Side-chain swaps in a minibinder against a protein adenylyltransferase

The target was a protein adenylyltransferase from Methanomicrobiales.

Target sequence: MTESQSIKEDVLAKLKVHLPELRERFGIETIGIFGSVSRGEDRPESDVDVLYTFRPGESTLANLVSLGAYLEELFGRKVDLIAERSLSPYIRSEVIAEVVMI

Starting minibinder: MKKLSPEEALKLLEEIAASIAETGKATEEDKEEAERIYNKYEESGPSDDLNADKKIQAAYIAIGRAPEFSDPEEFKEYFRERIGR

The predicted pose of the binder on its target:
């Protein structure tokens, strides 16, 4: 049958390769994807949903802006950044059920 | 202790963006105020609505990117697009 047109594996591969830089430059502690890309159900216009945490003291607007710009250039797509700590308990359980952490 | 609803948080962030568009400057005070609003929203226990959380995060990030825009009208349109207006 037809293979998926999903960017999931490309996104995951890029995140793995770039993780040391994300940690060093932007203070990222953890990062993963969720949503349609993580399920392999993305369409060409789909945003990439990214779940992240910063190391203590690194949660600044400047780091967040720089991270977003970096990832959008890396993936060639809009990125929705969602902080793990901002999620309500209900939403968190749903996101965790589908998230692919690097 | 007053909780910050998604609607209140978005409105406050929209007000900062409107001020930036009007003055043509994104000041450090604007960024600090946006950060206070975002942190208060986050600490208040955001809603069970992921789309609202995404809009608040997008508004916050957009304010942080305001200095990248030399034309206030471009920033205004960018902000509206990011929050789904």
């Amino acid at each position: 049958m037809t293979e998926s047109q999903s960017i999931k594996e490309d996104v995951l591969a890029k995140l793995k390769v770039h993780l040391p830089e994300l940690r060093e430059r932007f203070g990222i502690e953890t990062i993963g994807i969720f949503g349609s890309v993580s399920r392999g159900e993305d369409r060409p216009e789909s945003d990439v949903d990214v779940l992240y945490t910063f190391r203590p003291g690194e949660s600044t607007l400047a780091n967040l802006v720089s991270l977003g710009a970096y990832l959008e250039e890396l993936f060639g797509r809009k990125v929705d950044l969602i902080a793990e700590r901002s999620l309500s308990p209900y939403i968190r359980s749903e996101v965790i059920a589908e998230v692919v952490m690097i | 202790m007053k909780k910050l609803s998604p609607e209140e948080a978005l409105k406050l962030l929209e007000e900062i963006a409107a001020s930036i568009a009007e003055t043509g400057k994104a000041t450090e005070e604007d960024k600090e105020e946006a950060e206070r609003i975002y942190n208060k929203y986050e600490e208040s226990g955001p809603s069970d609505d992921l789309n609202a959380d995404k809009k608040i995060q997008a508004a916050y990030i957009a304010i942080g990117r305001a200095p990248e825009f030399s034309d206030p009208e471009e920033f205004k349109e960018y902000f509206r697009e990011r929050i789904g207006r």

All structures and binding effects described here came from computation rather than measurement.

The Tyr60Phe mutant was a much poorer predicted binder than the starting design, the first baseline. Tyr60, in the binder's third helix, had rested against target Leu61 and Leu64, and the mutant could not be placed reliably on the target. Phenylalanine lacks only the hydroxyl and should suit two leucines, so the contacts did not explain the loss.

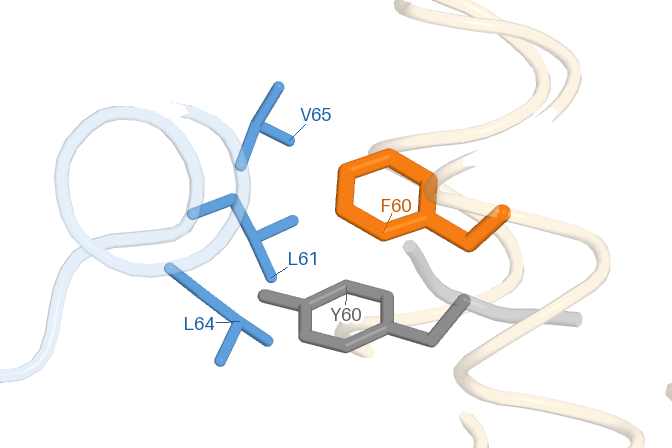
Tyr60Phe beside target Leu61, Leu64 and Val65, with the old side chain gray, the new one orange and target residues blue. The close-ups each come from a single predicted structure, whose polar contacts are dashed; the description keeps to bonds found in a majority of the models.

With Asp48Glu+Leu50Met, the modelled interface deteriorated. Binder Asp48, in the loop before the third helix, had hydrogen-bonded to target Ser88 and leaned on Tyr90, while binder Leu50 had met target Ile91. Both swaps kept the general chemistry but changed the reach. The mutant's position was uncertain, and the two effects could not be separated.

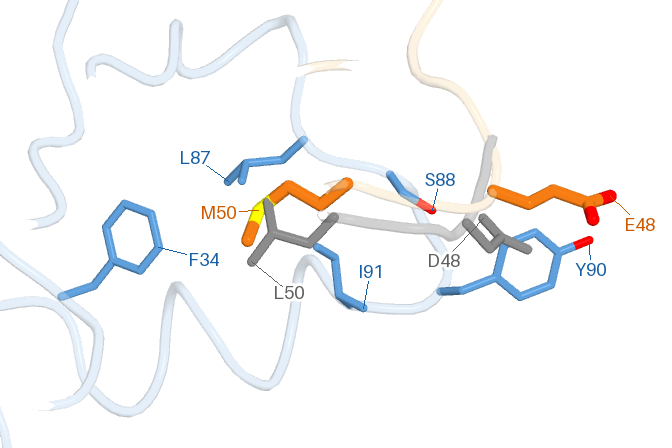
Asp48Glu+Leu50Met with target Phe34, Ser88, Tyr90 and Ile91.

Lys54Asn gave a far poorer predicted binder. From the third helix, the lysine had formed salt bridges with target Asp49 and Asp80 and packed against Asp80 and Ile82. No dependable binding mode remained, probably because a short, neutral asparagine could neither reach that acidic pair nor offset its charge.

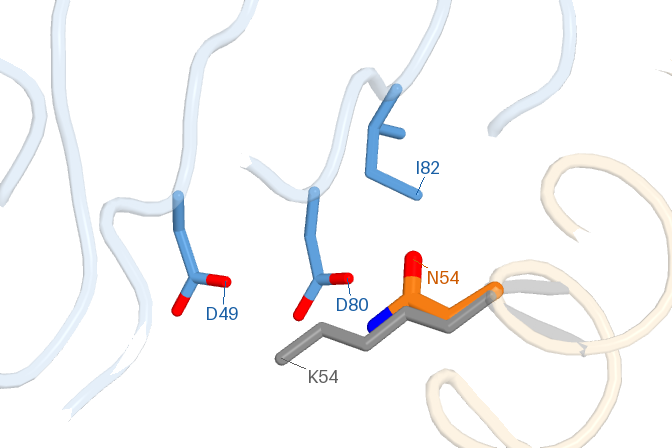
Lys54Asn, superposed on the baseline pose, with target Asp49, Asp80 and Ile82.

Asp48Ala made the design a poorer predicted binder. Alanine removed the carboxylate that had hydrogen-bonded to target Ser88, along with much of the side chain that had met Tyr90, and the placement became uncertain. Because this swap came alone, it suggested that the aspartate helped anchor the binder's loop.

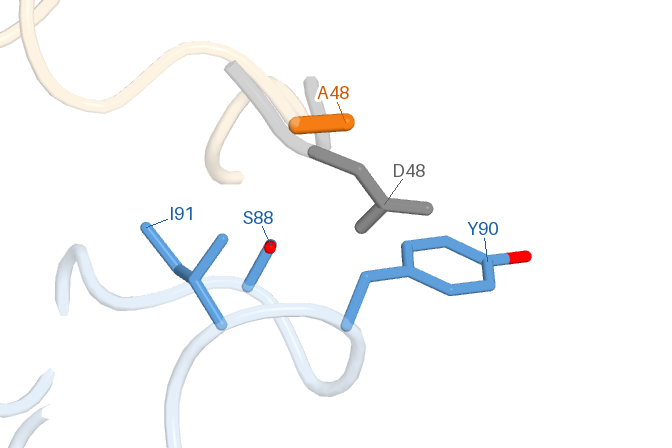
Asp48Ala with target Ser88, Tyr90 and Ile91.

For Ser47Tyr+Lys54Leu, the modelled interface deteriorated sharply. The binder's loop serine had only grazed target Ser88 and Ile91, whereas leucine at 54 took away the charge facing target Asp49 and Asp80. No reliable complex emerged. Losing the lysine may have been enough, as with asparagine, although the bulky tyrosine could have contributed.

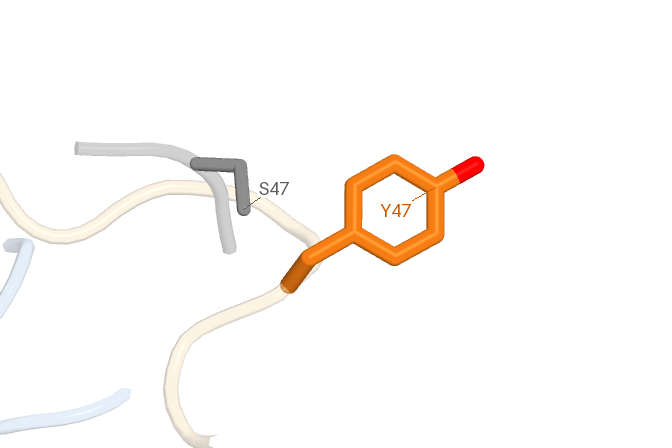
Ser47Tyr, superposed on the baseline pose, with no target residue near enough to be drawn.

Thr23Arg+Gln57Glu was a better predicted binder and became the baseline. Binder position 23, in the first helix, had no lasting target contact with either side chain. In the third helix, Gln57 had hydrogen-bonded to target Tyr52 and packed against Leu81. Glutamate kept both contacts, added packing with target Tyr52 and Ile82, and hydrogen-bonded to the backbone of Ala83. A carboxylate that accepts hydrogen bonds at both oxygens plausibly suited this site, though the swap was not tested alone.

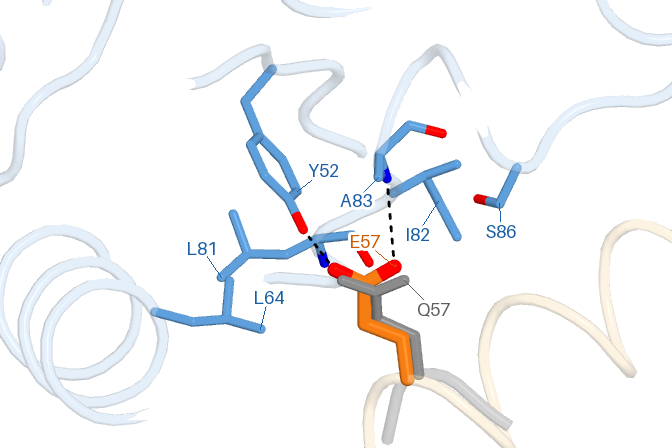
Gln57Glu with target Tyr52, Leu81, Ile82 and Ala83.

The Glu57Asp+Tyr60Met mutant was a much poorer predicted binder. Aspartate shortened the binder side chain that had linked target Tyr52 and Ala83, and methionine replaced the ring lying against target Leu61 and Leu64. Either change might have accounted for the absence of a well-defined binding mode.

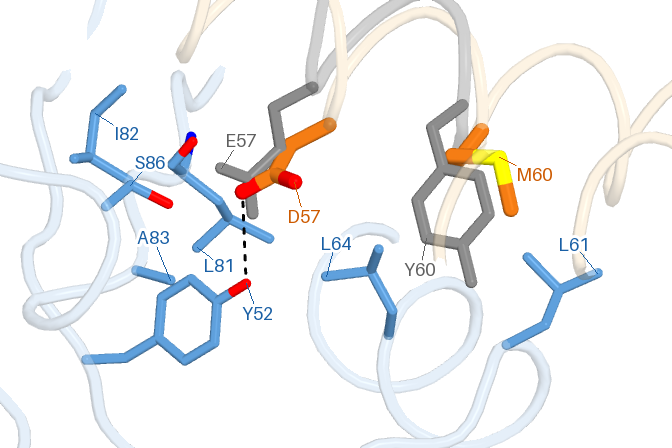
Glu57Asp+Tyr60Met with target Tyr52, Leu61, Leu64 and Ala83.

Tyr38Asp+Ile61Gln caused the modelled interface to deteriorate greatly. Tyr38, in the binder's second helix, had only brushed target Tyr52 and Ala83, but binder Ile61, in the third, had sat among target Leu64, Val65 and Leu81. The mutant had no trustworthy placement. A polar amide on that hydrophobic patch was a plausible cause, though the new charge at 38 could also have mattered.

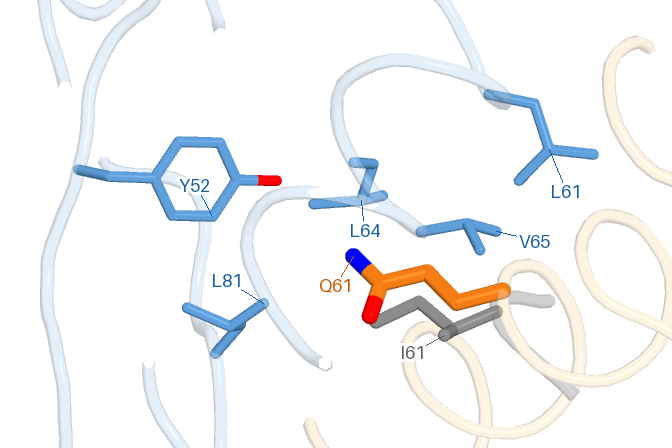
Ile61Gln, superposed on the baseline pose, with target Leu64, Val65 and Leu81.

Tyr38Met+Glu57Lys produced a far poorer predicted binder, with no reliable pose. Methionine removed the binder's lightly contacting ring at 38, and lysine reversed the charge at 57. Its amino group cannot accept hydrogen bonds, so it was probably a poor substitute for glutamate beside target Tyr52 and Ala83. Neither swap was isolated.

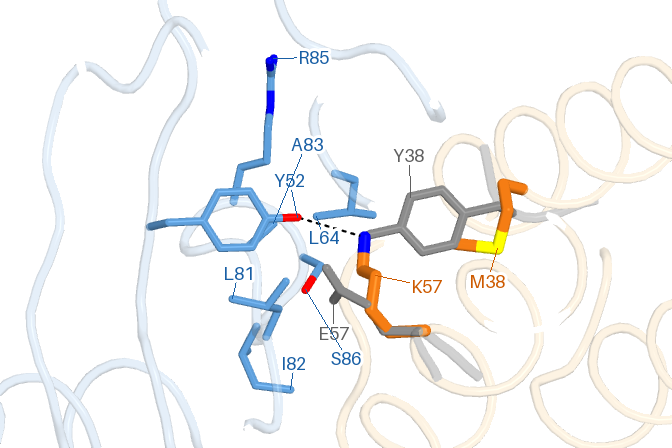
Tyr38Met+Glu57Lys with target Tyr52, Leu81, Ile82 and Ala83.

With Pro46Asn+Glu68Asp, the modelled interface deteriorated severely. In the baseline, the binder's loop proline had rested on target Leu87 and Ser88, and Glu68, in the third helix, had made only marginal contact with target Val65. The mutant's placement was unresolved, and these modest contacts offered no clear reason for so large an effect.

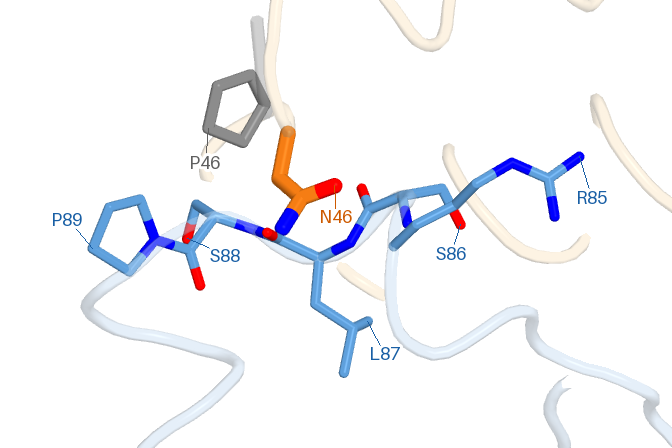
Pro46Asn, superposed on the baseline pose, with target Ser86, Leu87 and Ser88.

Asp48Tyr+Asp53Tyr was a poorer predicted binder. Binder Tyr48 lay against target Ser88 and Tyr90 but lacked the aspartate's hydrogen bond, although the backbone of binder Ser47 gained one to Ser88. In the third helix, Tyr53 turned faint contacts with target Ile82, Ser86 and Leu87 into packing and bonded to the Ala83 backbone. Meanwhile, binder Lys31 left target Leu61, and binder Glu57 lost its packing with target Tyr52 and Ile82. The rings seemed to have gained local contacts at the expense of others.

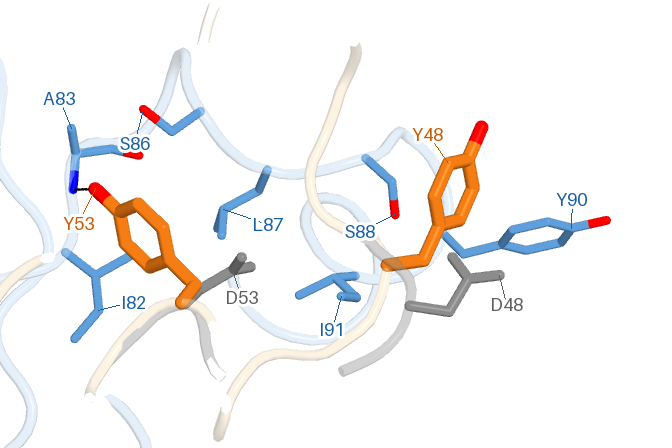
Asp48Tyr+Asp53Tyr with target Ile82, Ala83, Ser86, Leu87, Ser88 and Tyr90.

Lys31Tyr left the modelled interface about as good as before, and the baseline was retained. The lysine, in the binder's second helix, had packed against target Leu61, which the tyrosine merely skimmed. Binder Arg82 also came near the like-charged target Lys78. The packing at 31 therefore appeared to contribute little.

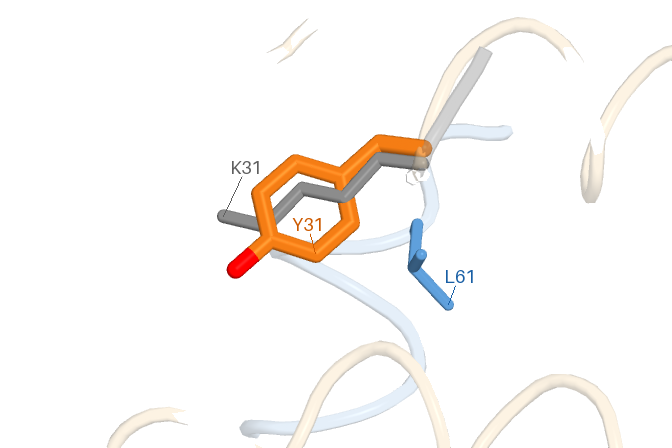
Lys31Tyr with target Leu61.

With Asp53Ala, the modelled interface improved, and the swap entered the baseline. The aspartate had grazed target Ile82, Ser86 and Leu87, and alanine still grazed the two hydrophobic residues. Removing an unpaired charge beside them may have helped, as may alanine's preference for helices. Binder Glu35 gained packing and a backbone hydrogen bond with target Leu61, and binder Ser47 formed a main-chain hydrogen bond with target Ser86. In exchange, binder Lys54 stopped packing against target Asp80, and binder Glu57 lost its contacts with target Ile82 and Ala83.

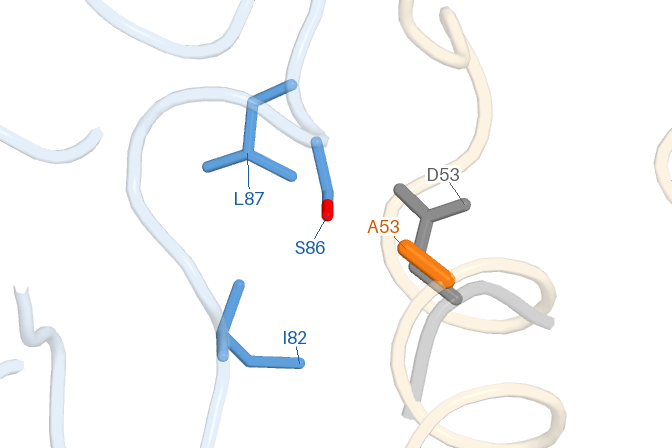
Asp53Ala with target Ile82, Ser86 and Leu87.

The Tyr38Ser+Gly64Leu mutant was a much poorer predicted binder and could not be positioned with confidence. Binder Tyr38 had lightly touched target Tyr52, Ala83 and Ser86, and Gly64, in the third helix, had lain just beside target Leu61 and Val65. Leucine may have crowded that gap. However, every mutant lacking Tyr38 fared badly, always with a second swap, so a role for the tyrosine remained possible.

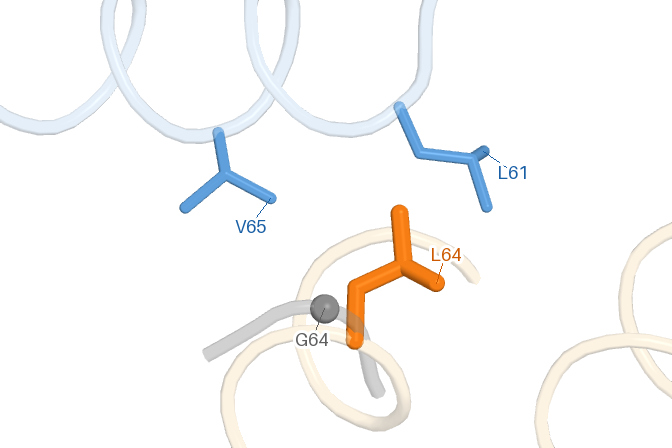
Gly64Leu with target Leu61 and Val65.

Glu42Trp+Asp48Thr gave a poorer predicted binder. Glu42, in the binder's second helix, had formed a salt bridge with target Arg85 and a hydrogen bond with Ser86. Tryptophan replaced these with packing across target Ala83, Arg85 and Ser86, while binder Thr48 made only glancing contact with target Ser88 and Ile91. Binder Lys54 reached target Phe34 and Glu57 recovered Ile82 and Ala83, but binder Lys31 and Glu35 left target Leu61. Given the effect of Asp48Ala, losing the aspartate may have sufficed to explain the result.

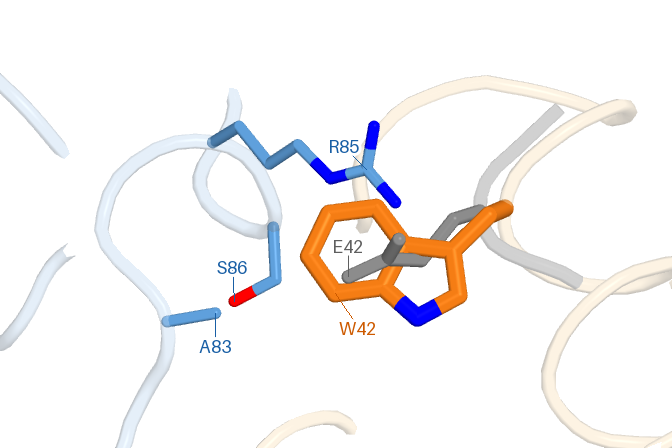
Glu42Trp with target Ala83, Arg85 and Ser86.

For Glu57Pro+Tyr60Trp, the modelled interface deteriorated markedly. Proline lost the hydrogen bond to target Tyr52, scarcely reached Leu81 and may have distorted the binder's third helix. Tryptophan kept target Leu61 and Leu64 and added Thr60, but binder Lys31 and Glu35 lost their hold on Leu61. The larger ring's extra contact did not rescue the pair.

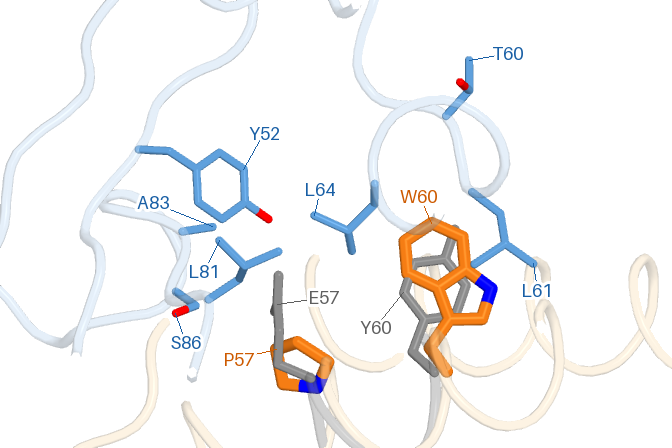
Glu57Pro+Tyr60Trp with target Tyr52, Thr60, Leu61, Leu64 and Leu81.

Glu42Leu+Pro46Gly was a much better predicted binder and became the baseline. Binder Leu42 packed against target Arg85 and Ser86 without the former salt bridge and hydrogen bond. Gly46 gave up the proline's packing on target Leu87 and Ser88 and only brushed Arg85 and Ser86. Binder Tyr41 now met target Ser86, and binder Glu57 regained target Ile82 and the Ala83 backbone, although binder Ile61 lost target Val65. A compact hydrophobic side chain and a more flexible loop may together have let the binder settle better, but neither swap could be credited alone.

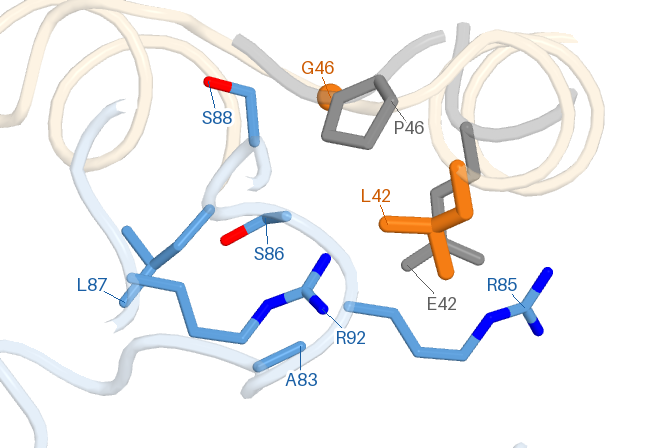
Glu42Leu+Pro46Gly with target Arg85, Ser86, Leu87 and Ser88.

This mutant was the best design overall, carrying Thr23Arg+Glu42Leu+Pro46Gly+Asp53Ala+Gln57Glu. It was a far better predicted binder than the start, and its interface was modelled with confidence.

Final minibinder: MKKLSPEEALKLLEEIAASIAERGKATEEDKEEAERIYNKYLESGGSDDLNAAKKIEAAYIAIGRAPEFSDPEEFKEYFRERIGR

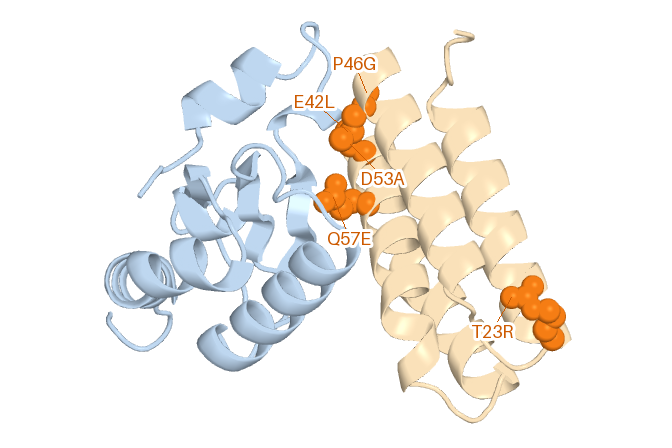
The final complex, with the target pale blue, the binder pale orange and the side chains that differ from the start as orange spheres.

Overall, the predictions favored a binder whose third helix carried the interface: a long, positive Lys54 facing target Asp49 and Asp80, Glu57 bonding to target Tyr52 and the Ala83 backbone, and Tyr60 and a hydrophobic Ile61 covering target Leu61, Leu64 and Leu81. Along the target's stretch from Ile82 to Tyr90, they favored the short, acidic Asp48 for its hydrogen bond to Ser88, a small, neutral Ala53, and Leu42 paired with Gly46, with no need for a salt bridge to target Arg85. They argued against neutralizing binder position 54, replacing Asp48 or even trimming Tyr60 to phenylalanine. On the weaker evidence of paired swaps, they also disfavored aspartate, lysine or proline at 57, a polar residue at 61, bulk at 64 and removal of Tyr38. Larger aromatic side chains added local contacts in several mutants, but none of those mutants was a better predicted binder.